A nanobody against the helical surface of a SufBD domain protein

The surface this nanobody covered lay near the C-terminus of a SUF system FeS cluster assembly SufBD core domain-containing protein from Muribaculaceae. It consisted of helices and a short connecting loop, with hydrophobic side chains set among charged and polar ones. The structures were modeled and the outcomes computed, so read every effect on binding as a prediction rather than a measurement.

Target sequence: MGDNGTGNKRLVISQQERMALTIVHGAGCTKEERLPADIEIREGGSLEIVIVSLSGGDSAADGGFSLATDIRLTGENASCRIYGAAICKGNDGTEMKINVRHLAENCTSTQSFRTIASGNAKCGFHGKITVAPGAQRTEAYQESHGILLSENARIETLPQLEIYADDVKCSHGATIGKLDENQIFYMRSRGISEKNARDILLRAFVSPIIGMIHEDTDKERIGLHVDNLLISI

Starting nanobody: QVQLVESGGGLVQAGGSLRLSCAASGSINAHILMGWYRQAPGKERELVAAILAGSSITYYADSVKGRFTISRDNAKNTVYLQMNSLKPEDTAVYYCAAIDLLSVTDYWGQGTQVTVSS

The predicted pose of the binder on its target:
């Protein structure tokens, strides 16, 4: 396990401030960085978070990966975008709990997660969106998609919406399934082996999340670790 | 919507090298698989190498592993096939292909001849 020091548990995004964070756990992690447990986003502030949890690596060794954060949009026109990818195998355990609270008008949020689980891995995503009574014209979207590669792997997704305002656009959706056999058949008809077709589809499944990583050097490095992991899965 | 233009083919002595280029016009996104196929006289077209756009994932036919390298330049929308240690058996028309994994649609170039003399 990497750095276990006590970090800052609270982050404030000031008025009109824009911030992007990338949190990497497991393979590809070069610096342990914890997502603050409490995040406030003030008027016109914007936060984008990319979370990547990859099986393997020293920092992923003990106890699995657990993340919980409460994000409060306290000023008008604040925004928050959260993208996550998890690739788990063996006996990996992951749990991500994301609570986004819309407390002011005209705020937007997006939660988009993609999970691949193999072996006996158990991966959880628990997303919650709360829209306070006065938070009119809120737009909040939550999606969680999972691919199971083994009979013993488990993906648990528990999206929750608590909407107390009338003029809002909110939705959530979750899917958990296997690779699309029609797409595999198509690639095989083009001379791509079944093994390579599955690897390609898994990479294509997570690459939208990896593509959101802000720094190009981090994106390339993490992408290589994803590629290596998917070859052996 | 996607046009592919191959170049770099030609005549080369056994043991030599060639570099094929495939310039794409149109948008190449992360879910497109770019590949090289070849067809020798009297044989069916076969996959030689492929690379997934937006990643470093590559795939090679067993007959070319260790000798051929596929790569891409995103800024130029171009895919390359570096062919080293060429053998007469590598003689074929080489085709560039783009396979859209989401729409299940593929695009092909016109082909470029590679001839390896003994």
């Amino acid at each position: 396990m990497g750095d276990n020091g006590t970090g800052n548990k609270r982050l404030v995004i000031s008025q009109q401030e824009r911030m992007a964070l990338t949190i990497v756990h497991g393979a590809g992690c070069t610096k342990e960085e914890r997502l603050p447990a409490d995040i406030e986003i003030r008027e016109g502030g914007s936060l984008e978070i990319v979370i990547v949890s990859l099986s393997g690596g020293d920092s992923a060794a003990d106890g699995g990966f657990s993340l919980a954060t409460d994000i409060r949009l306290t000023g008008e026109n604040a925004s928050c975008r959260i993208y996550g990818a998890a690739i788990c195998k063996g006996n990996d355990g992951t749990e991500m709990k994301i609570n986004v609270r819309h407390l002011a008008e005209n705020c937007t949020s997006t939660q988009s997660f993609r999970t691949i689980a193999s072996g006996n891995a158990k991966c959880g995503f628990h997303g919650k969106i709360t829209v306070a009574p006065g938070a009119q014209r809120t737009e909040a979207y939550q999606e969680s998609h999972g691919i199971l590669l083994s009979e013993n792997a488990r993906i648990e997704t528990l999206p929750q919406l608590e909407i107390y305002a009338d003029d809002v656009k909110c939705s959530h959706g979750a899917t958990i399934g296997k690779l699309d056999e029609n797409q595999i058949f198509y690639m095989r008809s083009r001379g791509i082996s079944e093994k390579n077709a599955r690897d390609i589809l898994l990479r294509a499944f997570v690459s939208p999340i990896i593509g959101m990583i802000h720094e190009d050097t981090d994106k390339e490095r993490i992408g290589l670790h994803v590629d290596n992991l998917l070859i052996s899965i | 919507q996607v046009q592919l233009v191959e170049s770099g083919g030609g005549l080369v002595q056994a043991g030599g090298s060639l570099r094929l280029s495939c310039a794409a016009s149109g948008s190449i996104n992360a879910h497109i698989l770019m590949g090289w196929y070849r067809q020798a006289p009297g044989k069916e077209r076969e996959l030689v190498a492929a690379i997934l756009a937006g990643s470093s994932i590559t795939y090679y036919a067993d007959s070319v592993k260790g000798r051929f390298t596929i790569s891409r330049d995103n800024a130029k929308n171009t895919v390359y096939l570096q062919m080293n240690s060429l053998k007469p058996e590598d003689t074929a028309v080489y085709y560039c292909a783009a396979i859209d994994l989401l729409s299940v649609t593929d695009y092909w170039g016109q082909g470029t001849q590679v001839t390896v003399s003994s």

Residues are numbered sequentially along each chain, not by an antibody scheme. Each candidate was made from the template, meaning the best design up to that point.

1. The edit S55->T, in CDR2, was predicted to be beneficial. Serine had only grazed target R203 and D227, and threonine made an equally marginal contact with target S207. Its extra methyl group may have restricted the loop's shape, but such faint contacts did not explain the gain. T55 was carried forward.

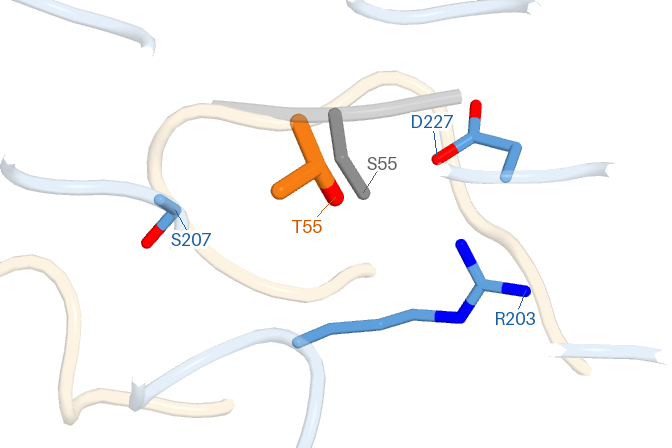
S55->T near target R203, S207 and D227, with the old side chain in gray, the new one in orange and target residues in blue. In every panel, a dashed line is a polar contact in that particular model; only those that persist from model to model count as bonds in the text.

2. In CDR1, A30->I was computed to be unfavorable. Alanine had rested against target P208, whereas the isoleucine candidate could not be placed reliably on the target. A bulky, branched side chain may have needed more room than this helical surface offered. The template kept A30.

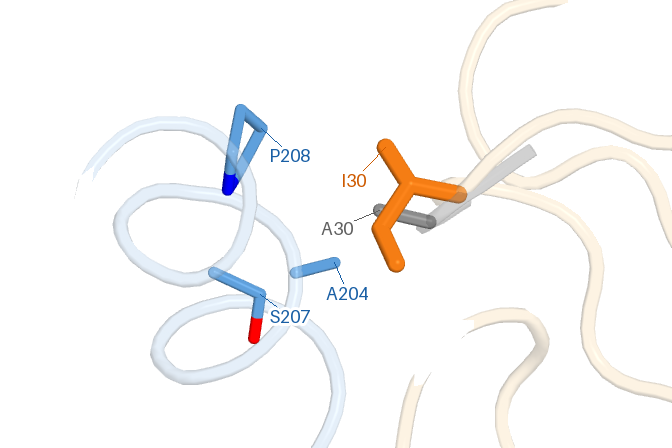
A30->I shown with target A204, S207 and P208.

3. The candidate carrying D100->Y in CDR3 was predicted to bind more weakly. Aspartate had made no consistent contact with the target, and tyrosine gave no dependable model of the complex, so the contacts offered no explanation. An indirect effect on the shape of CDR3 was one possibility. The edit was dropped.

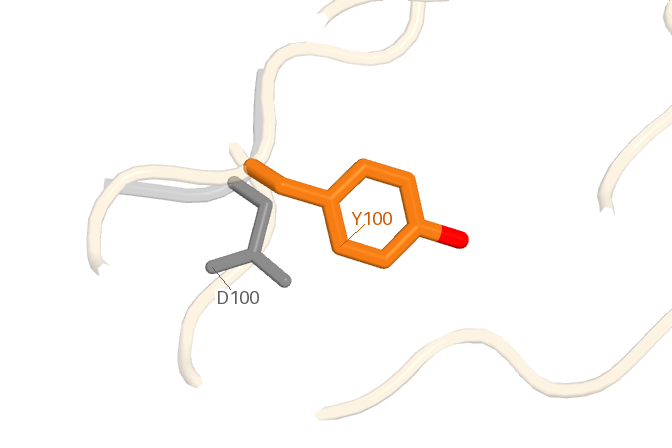
D100->Y, with no target residue near enough to be drawn.

4. Further along CDR3, D106->N was predicted to be strongly deleterious. Aspartate had formed a salt bridge with target R190, alongside a backbone hydrogen bond to target Y186. With asparagine, the binding geometry became uncertain. Because the two side chains are almost the same size, loss of the negative charge facing R190 was the likeliest cause. D106 stayed.

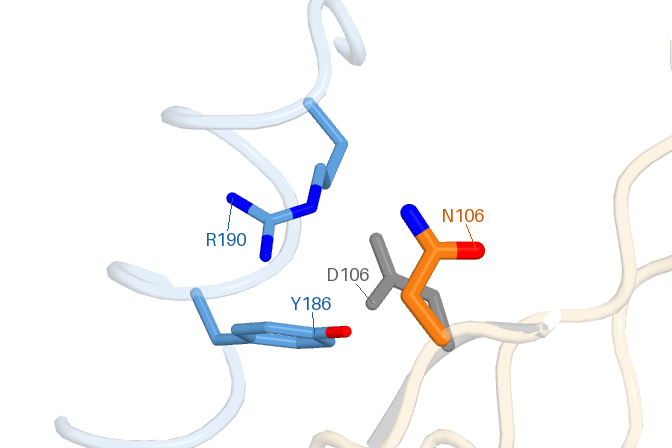
D106->N laid onto the template's pose, beside target Y186 and R190.

5. Y59->G, in CDR2, was expected to hurt. The tyrosine had lain against target N196 and I200 and hydrogen-bonded to target D199, while the glycine candidate had no well-defined placement. Removing the side chain gave up those interactions with nothing in return, and may also have loosened the backbone. The template was unchanged.

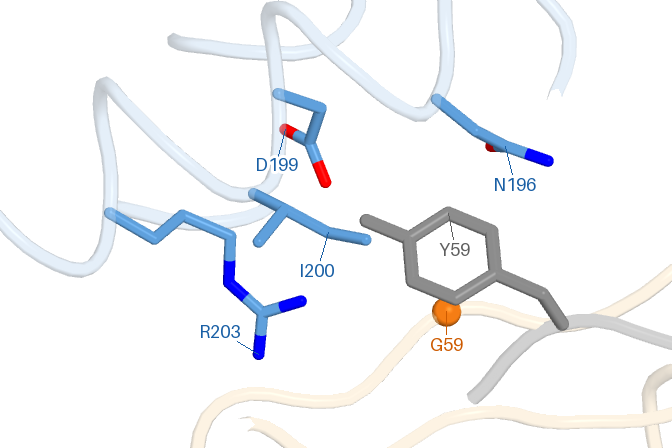
Y59->G with target N196, D199, I200 and R203.

6. With L33->A in CDR1, the nanobody was predicted to bind much more weakly. Leucine had made a hydrophobic contact with target I200, and the alanine version yielded no trustworthy arrangement of the two proteins. A lone methyl group was probably too short to cover that isoleucine. The edit was not kept.

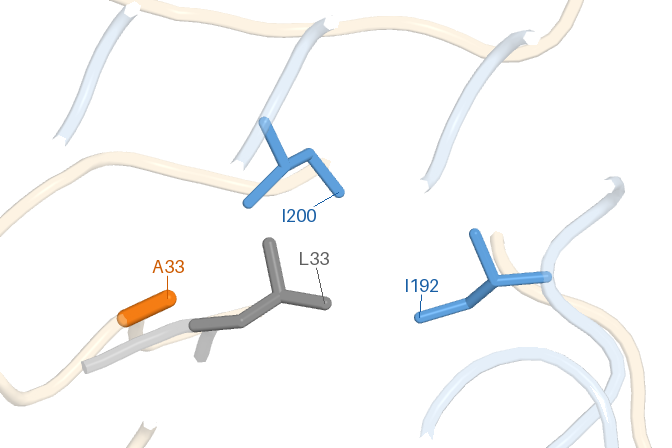
L33->A next to target I192 and I200.

7. The CDR2 edit Y59->N was computed to be favorable. Asparagine gave up the tyrosine's contacts with target D199 and I200, but stayed against target N196 and now hydrogen-bonded to it. Nearby, binder L52 gained contact with target I200, binder T55 met target R203, and binder S56 added a backbone hydrogen bond to target D227, although binder L101 lost touch with I200.

An amide can both donate and accept hydrogen bonds, which suits a partner such as N196. The smaller residue may have let CDR2 settle closer while still supplying an interaction that glycine could not. N59 joined the template.

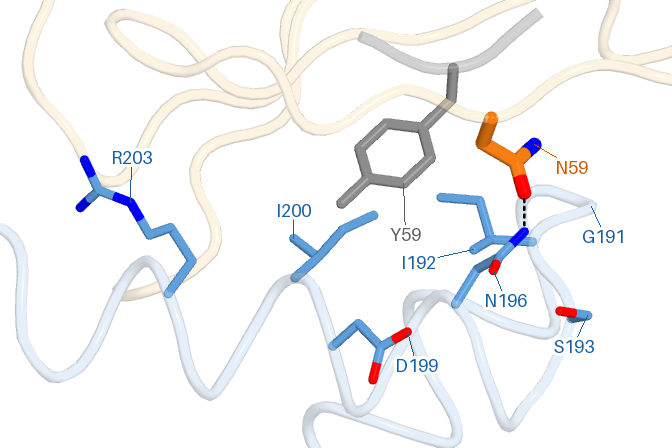
Y59->N among target G191, I192, S193, N196, D199, I200 and R203.

8. V104->M, in CDR3, was expected to help. Valine had touched only Y186 on the target. Methionine kept that contact, extended to target N182 and Q183, and made a backbone hydrogen bond to Y186. Its longer, flexible side chain seemed better able to lie along the helix, and this candidate became the template.

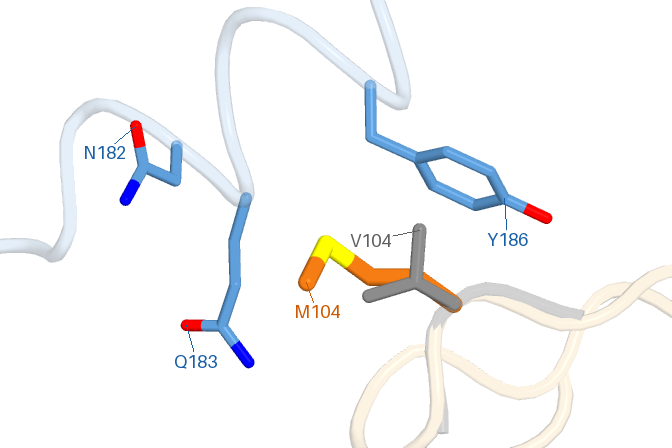
V104->M beside target N182, Q183 and Y186.

9. The predicted effect of S56->T in CDR2 was roughly neutral. Threonine preserved both the side-chain and backbone hydrogen bonds to target D227, as might be expected of another hydroxyl residue. It also reached target L224, while binder A30 lost a contact with target S207. These changes may have offset each other or simply mattered little. The template retained S56.

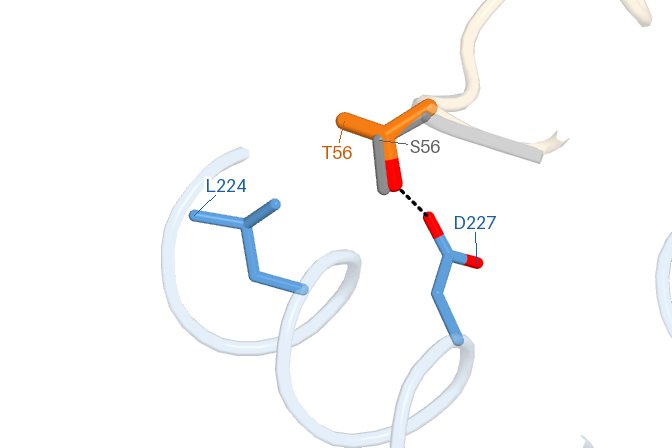
S56->T with target L224 and D227.

10. A30->G and L33->V were made together in CDR1, and the candidate was predicted to bind more tightly. Alanine had sat against target S207, whereas glycine only brushed target A204. Valine maintained the leucine's contact with target I200. Elsewhere, binder L47 and N59 gained contact with target I192 and binder I57 with target D199, while binder L101 lost contact with target L201.

Trimming CDR1 may have allowed a closer fit, with valine still providing the hydrophobic bulk that alanine had lacked at position 33. Neither edit was tested alone, so the credit could not be divided. Both were carried forward.

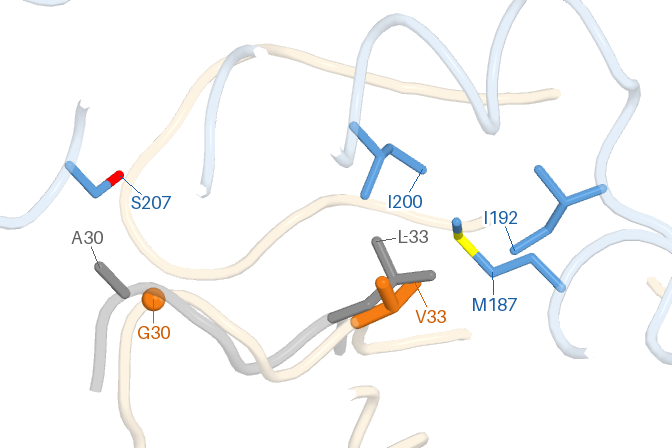
A30->G and L33->V with target M187, I192, I200 and S207.

11. Pairing N59->Y in CDR2 with L102->T in CDR3 was computed to be unfavorable. In this template, asparagine touched target I192 and N196 and hydrogen-bonded to N196 and to both the backbone and side chain of target S193. Tyrosine exchanged that network for contacts with target N196, D199 and I200, including a hydrogen bond to D199. Position 102 only skimmed target Q183 with either side chain.

Binder M104 picked up contact with target N182, but binder L47, L52 and T55 lost contacts with target G191, I200 and R203, respectively. Losing the asparagine's network was a plausible cause, consistent with candidate 7, though a contribution from T102 could not be excluded. Neither edit was kept.

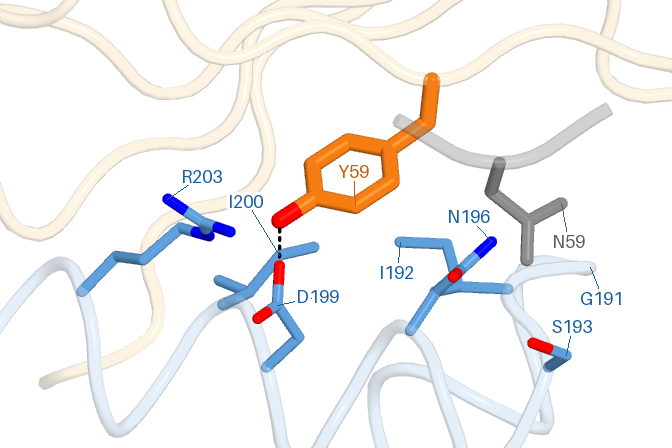
N59->Y among target G191, I192, S193, N196, D199, I200 and R203.

12. I99->N, in CDR3, was predicted to be beneficial. Isoleucine had contacted target Y186 and R190, and asparagine retained only Y186. Binder L101 gained contact with that same tyrosine, while binder M104 lost its backbone hydrogen bond to it. A smaller polar residue may have been a better neighbor for the salt bridge to R190, but the contacts did not clearly account for the gain. N99 entered the template.

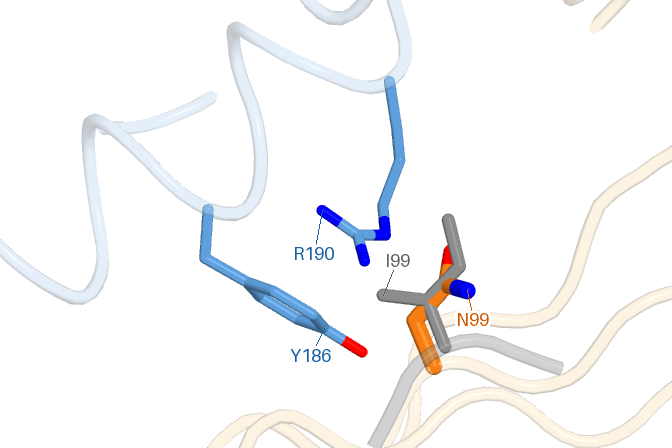
I99->N beside target Y186 and R190.

13. Together, H31->N in CDR1 and S56->T in CDR2 were expected to make little difference. Position 31 remained at the fringe of target A204 with either residue. Threonine again kept the hydrogen bonds to target D227 and added contact with target L224. As in candidate 9, that extra hydrophobic contact brought no evident benefit, and the template stayed as it was.

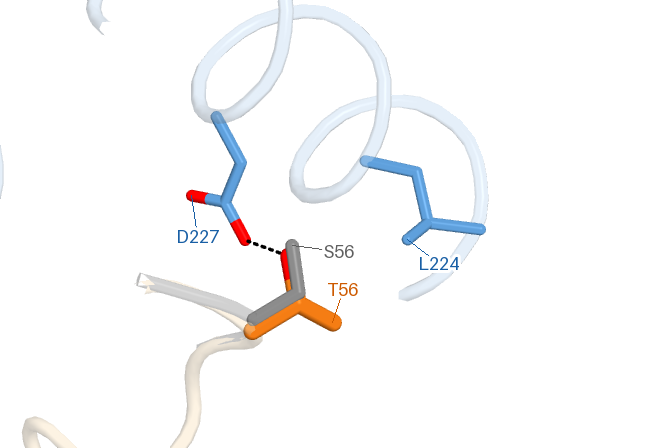
S56->T near target L224 and D227.

14. A50->Y, in CDR2, was computed to be highly unfavorable. Alanine had scarcely reached target I192. Tyrosine pressed against target I192, N196 and I200 and hydrogen-bonded to N196, but binder L52 lost target A204, and binder I57 lost target D199 and I200. The large ring probably acted as a wedge, making contacts of its own while lifting its neighbors off the helix. A50 was retained.

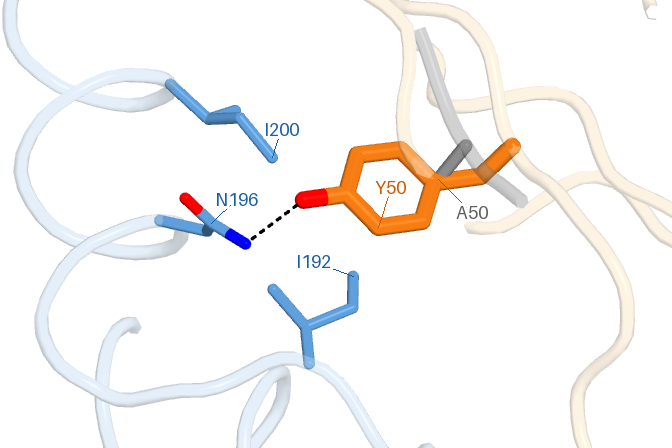
A50->Y with target I192, N196 and I200.

15. The CDR3 edit D106->P was expected to hurt. Aspartate had hydrogen-bonded to target Y186 and lain against target R190 in a salt bridge, whereas proline made only glancing contact with either. Binder N99 gained a hydrogen bond to Y186, and binder L101 lost its contact with that ring. As with asparagine here, the missing charge was the probable cause, although the contacts did not show why proline cost less. The edit was discarded.

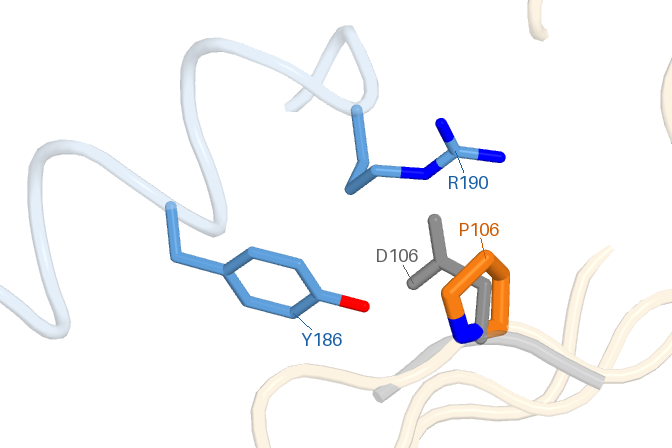
D106->P beside target Y186 and R190.

The best design overall was candidate 12, which carried A30->G, L33->V, S55->T, Y59->N, I99->N and V104->M. It was predicted to bind much more tightly than the starting nanobody, and its interface was modeled with confidence.

Final sequence: QVQLVESGGGLVQAGGSLRLSCAASGSINGHIVMGWYRQAPGKERELVAAILAGTSITNYADSVKGRFTISRDNAKNTVYLQMNSLKPEDTAVYYCAANDLLSMTDYWGQGTQVTVSS

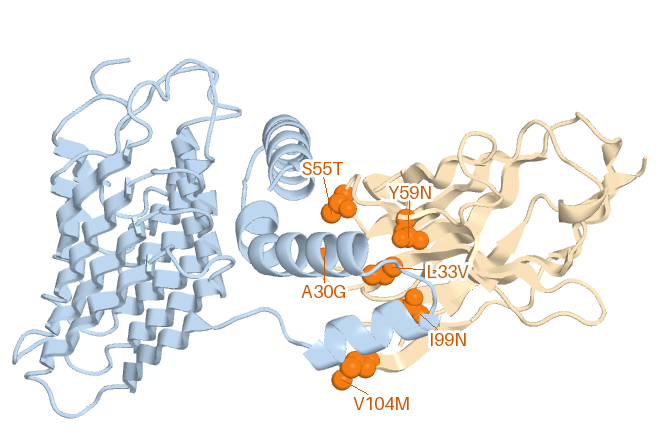
The whole final complex, with the target in pale blue, the binder in pale orange and side chains that differ from the start as orange spheres.

On the target helix bearing Y186 and R190, the predictions favored a negative charge at binder position 106, opposite the arginine. Around the tyrosine they favored a long, flexible methionine at binder position 104 and a small polar asparagine at 99. Binder L101 added hydrophobic contact with target Y186 and M187, and framework Y37 hydrogen-bonded to the backbone of target R190, though neither binder residue was varied.

At the target's loop and the following helix, the predictions favored a compact amide at binder position 59, able to hydrogen-bond to target S193 and N196. Target I200 was covered by the aliphatic binder residues V33, L52 and I57, with valine at 33 favored in combination with glycine at 30. At binder position 56, serine and threonine served about equally as hydroxyl partners for target D227.

The predictions argued against removing the charge at binder position 106, cutting 33 down to alanine or 59 to glycine, and introducing bulk such as isoleucine at 30 or tyrosine at 50 or 100. Across CDR1 and CDR2, they favored side chains large enough to reach their partners but small enough to leave their neighbors in contact with the target.